# Side chains at the interface: a minibinder for a four-helix bundle

The target was a four-helix bundle protein from Acidobacteriota, possibly a single domain of a longer chain.

Target sequence: MMSENPIVSKSFAFALRTVKLCRILADEHKEYTLSRELLSSGTNIGRYVKAAVSGESRESFVQNMGKALQQADITEYWLQLISFAQLLNENEYESIERDRKEIAKMLTNIVKTSRGKL

The binder was a helical miniprotein of 72 residues.

Starting sequence: SESEEDKLEDEDNSGIAIALADPFLRIGDDELLEFAVDILERMKEKGRSLSEDDLAILELYEKNRAKKRAQQ

Here is the predicted structure of the unmutated complex.
């Protein structure tokens, strides 16, 4: 009896955190362009994770987990840019980046393992 | 090395095993389930305890093997 899939739950929580951050960027800073890019990449992590676990083949699973990892890497780029633009304080940046890094590490290991490489 | 980092790695490995095994009923690919079991067996070889979710994966694997033997 499995209670839940950690990569599914962690990526959903990160997506929700991304939504909240993007609302702040829009409402508090009137920044709409970078926030849209961050929203897309940050929520797509979980979208591709869900596609992977809902798919009908190992190839689809591996491909979609790889796409999720790509979105996690893209999210790092936007977070760094938003932080350097002083639209995100250092404590908030470090907190959300910690969550992203944990997800990226899990995705890397899932992809490597599911490909059967040693 | 038996550190706090080793314990965190074991928790990550359990999470990875669950991720690989979770879609088994939908995908039906024995290889993904075998990868999950390999991870859990290596944890057992290191003397680590397995969670209820980990044990459910091993049970699913044994059921799948018994099913395939019955079809031969």

The site on the target brought together the N-terminus (M1 to I7), a loop and its flanking helix ends (V53 to F61), and one face of the C-terminal helix (E102 to S114).

All structures were modelled, and computation alone decided whether an edit strengthened, weakened or maintained binding. Each round edited the best design so far, called the baseline, and was compared with it.

## Round 1: L20S and D22Y

L20S and D22Y altered binder helix 1. The starting design could not be placed reliably on the target, so the old residues had no known partners. Computed binding went down. The variant's placement was also uncertain, and neither edit could be singled out.

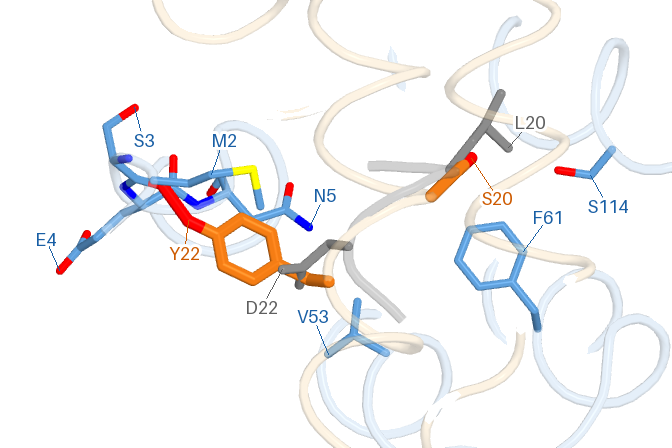
L20S and D22Y near target M2 to N5, V53, F61 and S114, with old side chains gray, new ones orange and target residues blue. Each close-up shows one of several predicted models, with close polar atoms joined by dashes; the text goes by what most predictions agree on, which may be fewer bonds.

## Round 2: L20Q

L20Q exchanged the same leucine, its contacts unknown, for a polar amide. Predicted affinity was lower. No dependable structure emerged, but the result hinted that this position preferred a hydrophobic side chain.

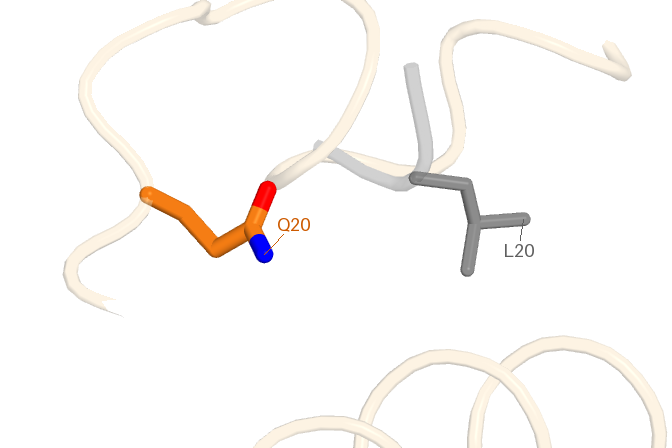
L20Q, with the old binder laid onto the new pose.

## Round 3: L32D

In binder helix 2, L32D replaced another leucine with no assigned partners. The edit was predicted to impair binding. Contacts remained unresolved, although aspartate's charge and poor helix propensity were both plausible causes.

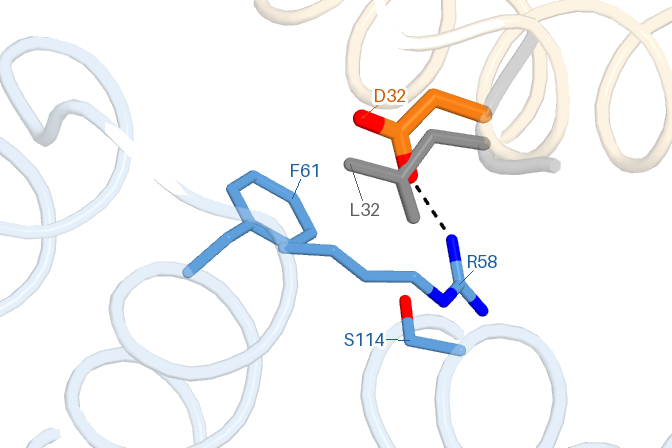
L32D beside target R58, F61 and S114.

## Round 4: I27L and I57R

I27L reshaped a side chain in binder helix 1, and I57R added a charge to helix 3. Neither isoleucine had known contacts. Predicted binding was reduced, and without a trustworthy complex the cause stayed open.

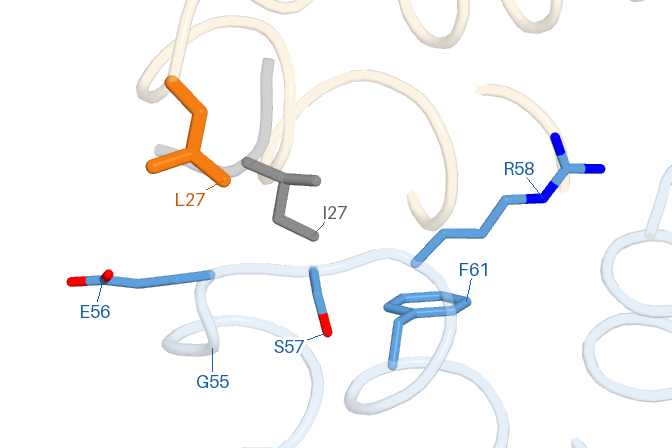
I27L with target G55 to R58 and F61.

## Round 5: I18L

I18L moved a methyl branch on binder helix 1, at a position whose partners were unknown. Predicted binding was essentially unchanged, and the edit was dropped. Placement stayed uncertain, but a similar result for two hydrophobic isomers was unsurprising.

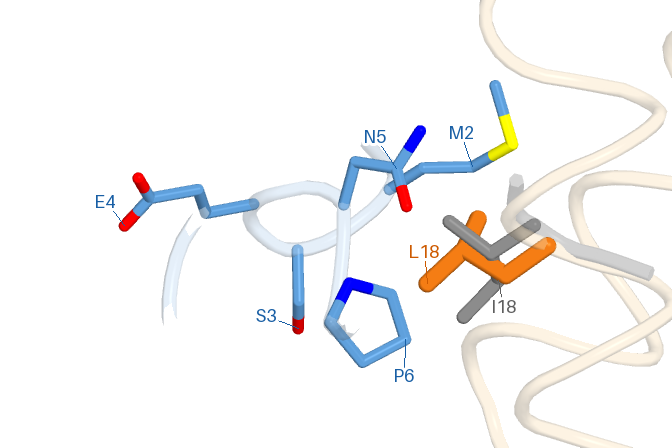
I18L alongside target M2 to P6.

## Round 6: R26K and F35E

R26K kept a positive charge on binder helix 1, while F35E traded a ring for an acid on helix 2. The old contacts were undefined. Computed binding stayed about level, so the baseline remained. With neither design reliably docked, this said little about either position.

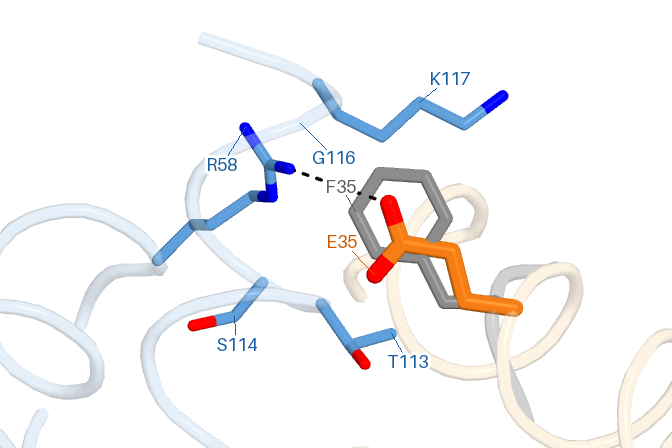
F35E near target R58, T113, S114, G116 and K117.

## Round 7: L20T

L20T put a small, polar, branched residue in place of binder L20, still without known partners. Predicted affinity was lower. No contacts could be assigned, but every polar replacement here had accompanied a loss, suggesting that leucine's hydrophobic bulk or helix preference mattered.

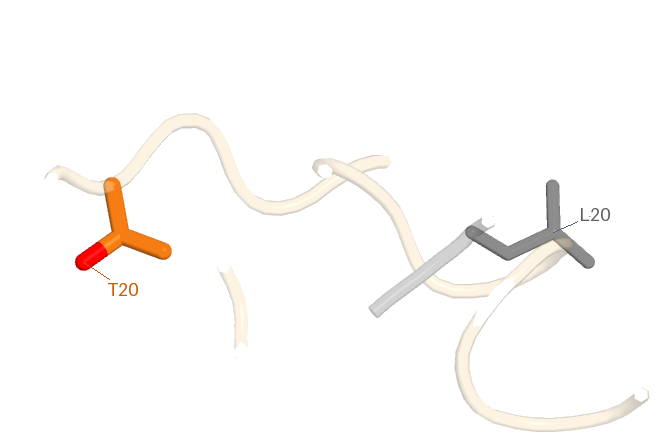
L20T, with the old binder superimposed on the new pose.

## Round 8: I16V

I16V trimmed one carbon from a helix 1 isoleucine with no established contacts. Computed binding went up, and the variant became the baseline.

The binder now had a well-defined position, with V16 resting against target N109 and I110. Valine may have fitted the C-terminal helix more closely while keeping a hydrophobic surface.

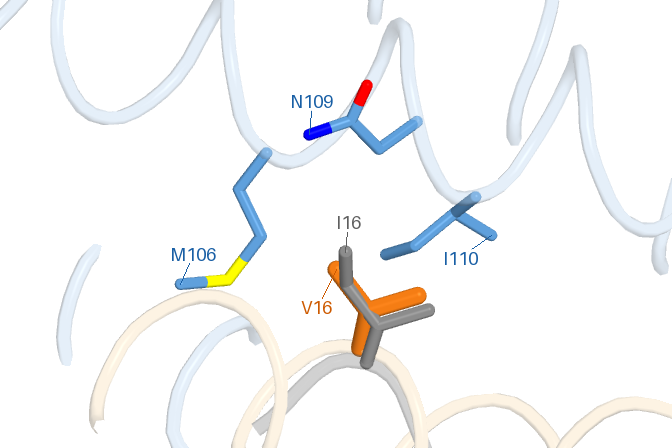
I16V with target M106, N109 and I110.

## Round 9: D22M

D22M removed a helix 1 aspartate that hydrogen-bonded to target N5. Predicted affinity was about the same, and the edit was not kept.

M22 touched target V53. Binder E11 gained a salt bridge to target K10 and binder D12 met target M106, while binder L20 and F35 lost target F61 and S114, respectively. The gains and losses may have cancelled.

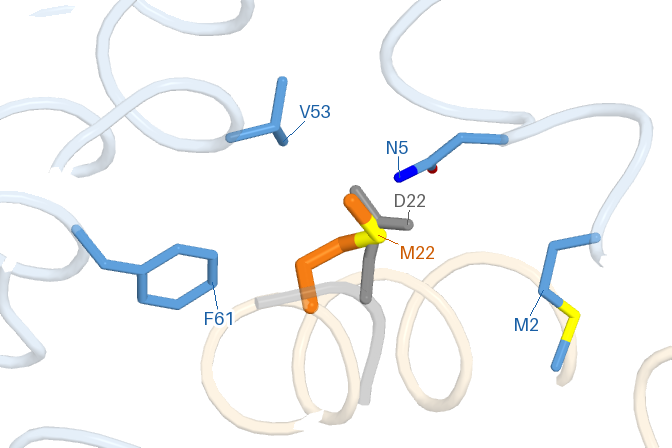
D22M among target M2, N5, V53 and F61.

## Round 10: I27K

At the end of binder helix 1, I27K replaced an isoleucine lying against target loop residues E56 and S57. Computed binding went down sharply, and the binder lost its defined placement. Although lysine might seem a natural partner for E56, the loop apparently favored a compact nonpolar neighbor.

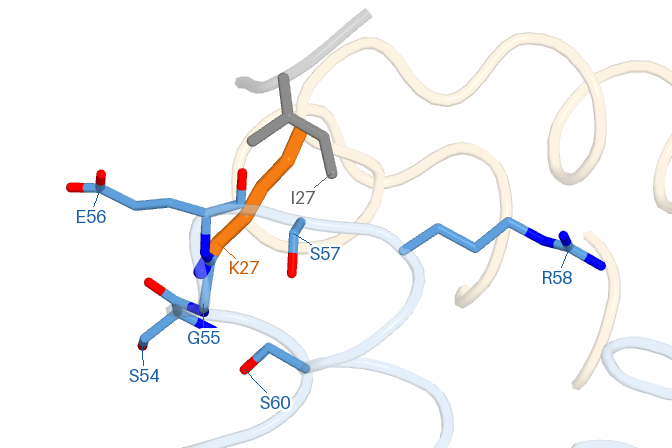
I27K, laid onto the earlier design's pose, near target S54 to R58 and S60.

## Round 11: R26M

R26M altered a helix 1 arginine that hydrogen-bonded to the backbone of target V53 and G55 and leaned on S54. Predicted affinity was far lower, and no reliable complex remained. Methionine is long, but its side chain cannot donate hydrogen bonds, so an anchor was probably lost.

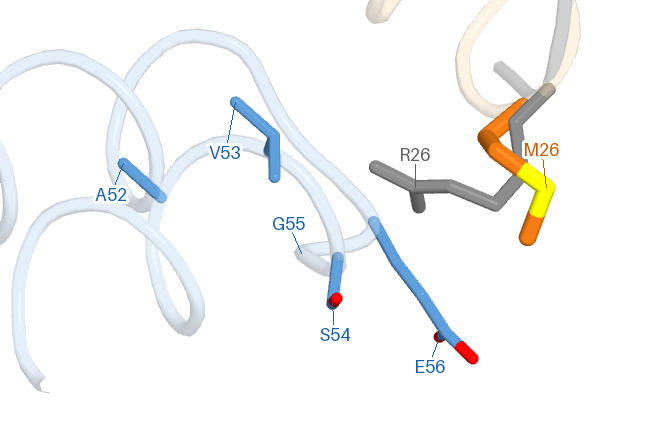
R26M beside target A52 to E56.

## Round 12: R26K

R26K, this time alone, put lysine in place of the arginine holding the target's V53 and G55 backbone. Predicted binding was reduced, though less severely than with methionine.

Placement again became uncertain. Lysine's amine seemed only a partial substitute for the flat guanidinium group, which can bridge backbone carbonyls. In round 6 there may have been no settled interaction to lose.

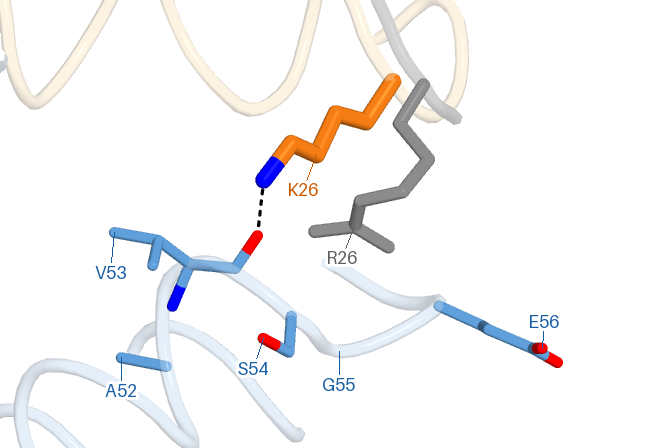
R26K beside target A52 to E56.

## Round 13: D12A and F35M

D12A removed a helix 1 acid close to the like-charged target E102. F35M replaced a helix 2 ring touching target R58, T113 and S114. Computed binding hardly moved, and the baseline stood.

A12 had no steady partner, M35 kept T113 and S114, and binder I27 gained target G55. Either both edits were tolerated, or relief of repulsion offset the lost R58 contact.

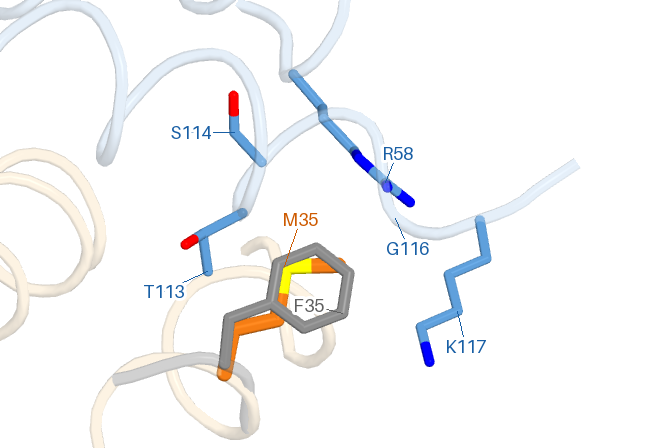
F35M with target R58, T113, S114, G116 and K117.

## Round 14: D22M and P23A

D22M and P23A changed neighbors in binder helix 1, where D22 hydrogen-bonded to target N5 and P23 touched target F61. Predicted affinity was far higher, and both edits entered the baseline.

M22 lay along target M2, E4 and N5, and A23 kept the F61 contact. Binder D29 gained a salt bridge to target R58, while binder I18 and L20 lost target N5 and F61, respectively.

D22M alone had been neutral on the same baseline, so P23A mattered, either by itself or together with methionine. Proline lacks the amide hydrogen used in helical hydrogen bonding, and alanine may have let a more regular helix settle into the site.

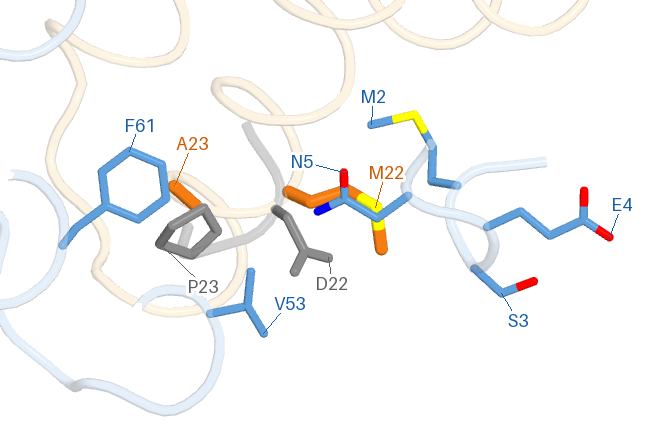
D22M and P23A near target M2 to N5, V53 and F61.

## Round 15: F35Y

F35Y added a hydroxyl to the helix 2 ring, which now sat against target T113, S114 and G116. The edit was predicted to impair binding.

Y35 kept those partners and also touched and hydrogen-bonded to target R58, so the contacts did not explain the loss. The cost of stripping water from the hydroxyl was one possibility.

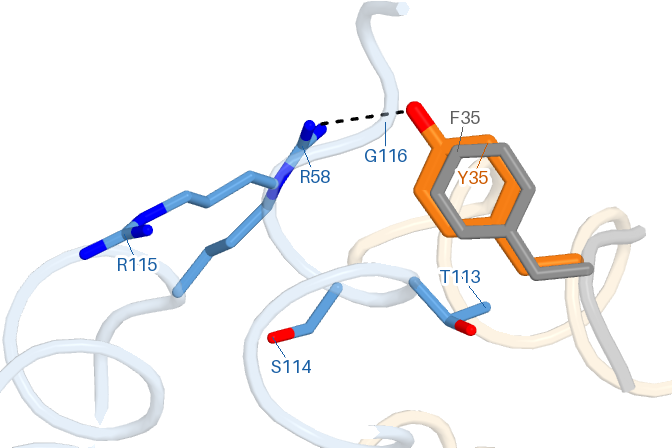
F35Y with target R58 and T113 to G116.

## Round 16: V16N and A19W

V16N and A19W changed the face of binder helix 1 where V16 met target N109 and I110, and A19 also met I110. Predicted binding was greatly reduced.

The variant could not be docked with confidence. A polar amide or a bulky indole could each have disrupted this close hydrophobic fit, and their effects were not separated.

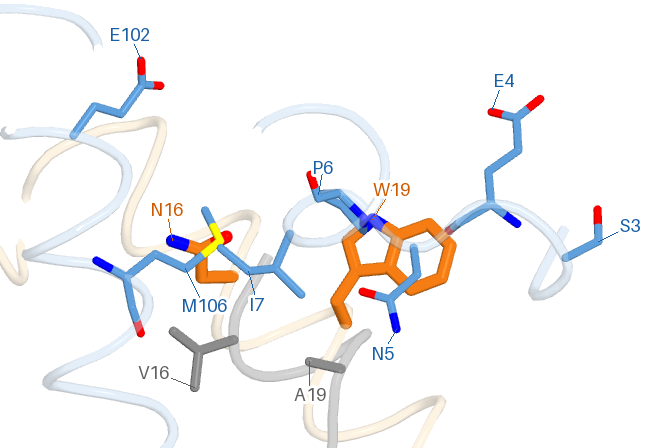
V16N and A19W, laid onto the earlier design's pose, with target S3 to I7, E102 and M106.

## Round 17: D12T

D12T replaced the helix 1 aspartate, which in this baseline touched target K105 and hydrogen-bonded to N109. Predicted affinity was little changed, and the edit was set aside.

T12 kept K105 but lost the hydrogen bond, while binder V16 gained target M106. As in round 13, removing the charge appeared insufficient.

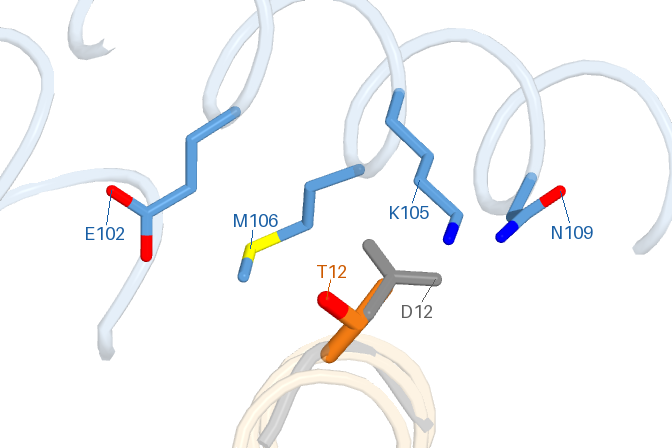
D12T near target E102, K105, M106 and N109.

## Round 18: D12I

D12I substituted isoleucine for the same aspartate, the partner of target K105 and N109. Computed binding went up, and the edit was kept.

I12 rested on target K105. Binder L8 reached target E102, binder V16 reached target M106, and binder R26 gained a hydrogen bond to the target's V53 backbone. Since alanine and threonine had brought no gain, the larger nonpolar surface probably helped, perhaps by covering the hydrocarbon stem of K105.

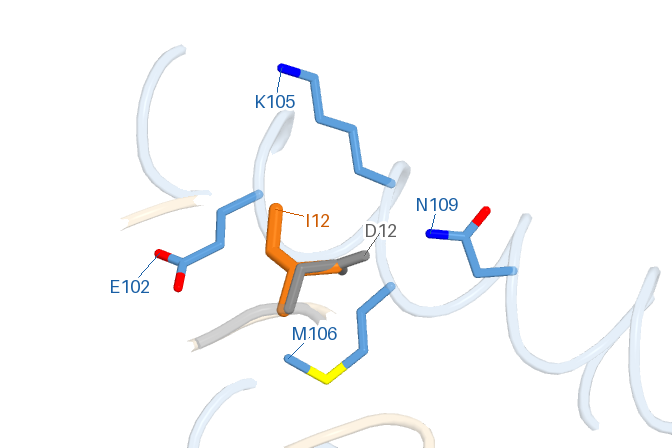
D12I near target E102, K105, M106 and N109.

## The resulting design

The best design came from round 18 and carried D12I, I16V, D22M and P23A. Its predicted affinity was far higher than that of the start, and its interface was modelled with confidence.

Final sequence: SESEEDKLEDEINSGVAIALAMAFLRIGDDELLEFAVDILERMKEKGRSLSEDDLAILELYEKNRAKKRAQQ

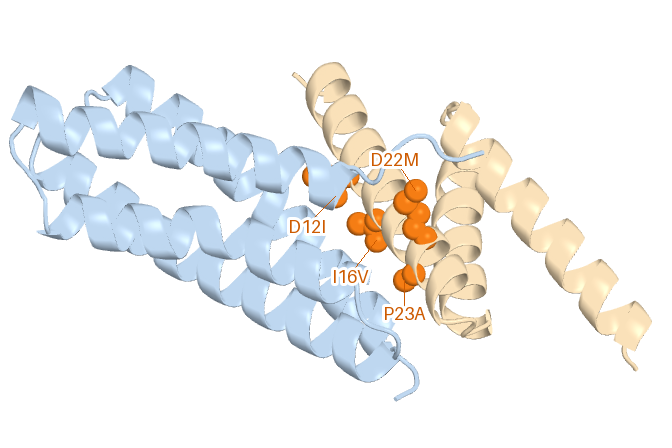
The whole final complex, with the target pale blue, the binder pale orange and side chains that differ from the start as orange spheres.

## What this target wants from a binder

The predictions favored an interface carried mainly by binder helix 1. Nonpolar side chains suited the target's C-terminal helix: binder I12 against target K105, a compact V16 against M106, N109 and I110, a small A19 against I110, and L20 against T113 and S114. Binder M22 and A23 were favored as a pair, facing the target's N-terminus and F61. At the target's central loop, the models preferred arginine at binder position 26 for backbone hydrogen bonds and isoleucine at 27 for packing.

On binder helix 2, hydrophobic L32 and F35 met the target around S114, and methionine appeared tolerable at 35. Binder D29 and E31 formed salt bridges with target R58, while D53, A56 and I57 on helix 3 met target M1 to S3, although none of these five residues was edited alone.

The predictions argued against polar residues at binder position 20, methionine or lysine at 26, lysine at 27, aspartate at 32 and tyrosine at 35. They also disfavored keeping proline at 23 beside M22, and combining asparagine at 16 with tryptophan at 19. At this site, an extra hydrogen bond or a seemingly complementary charge did not guarantee higher predicted affinity.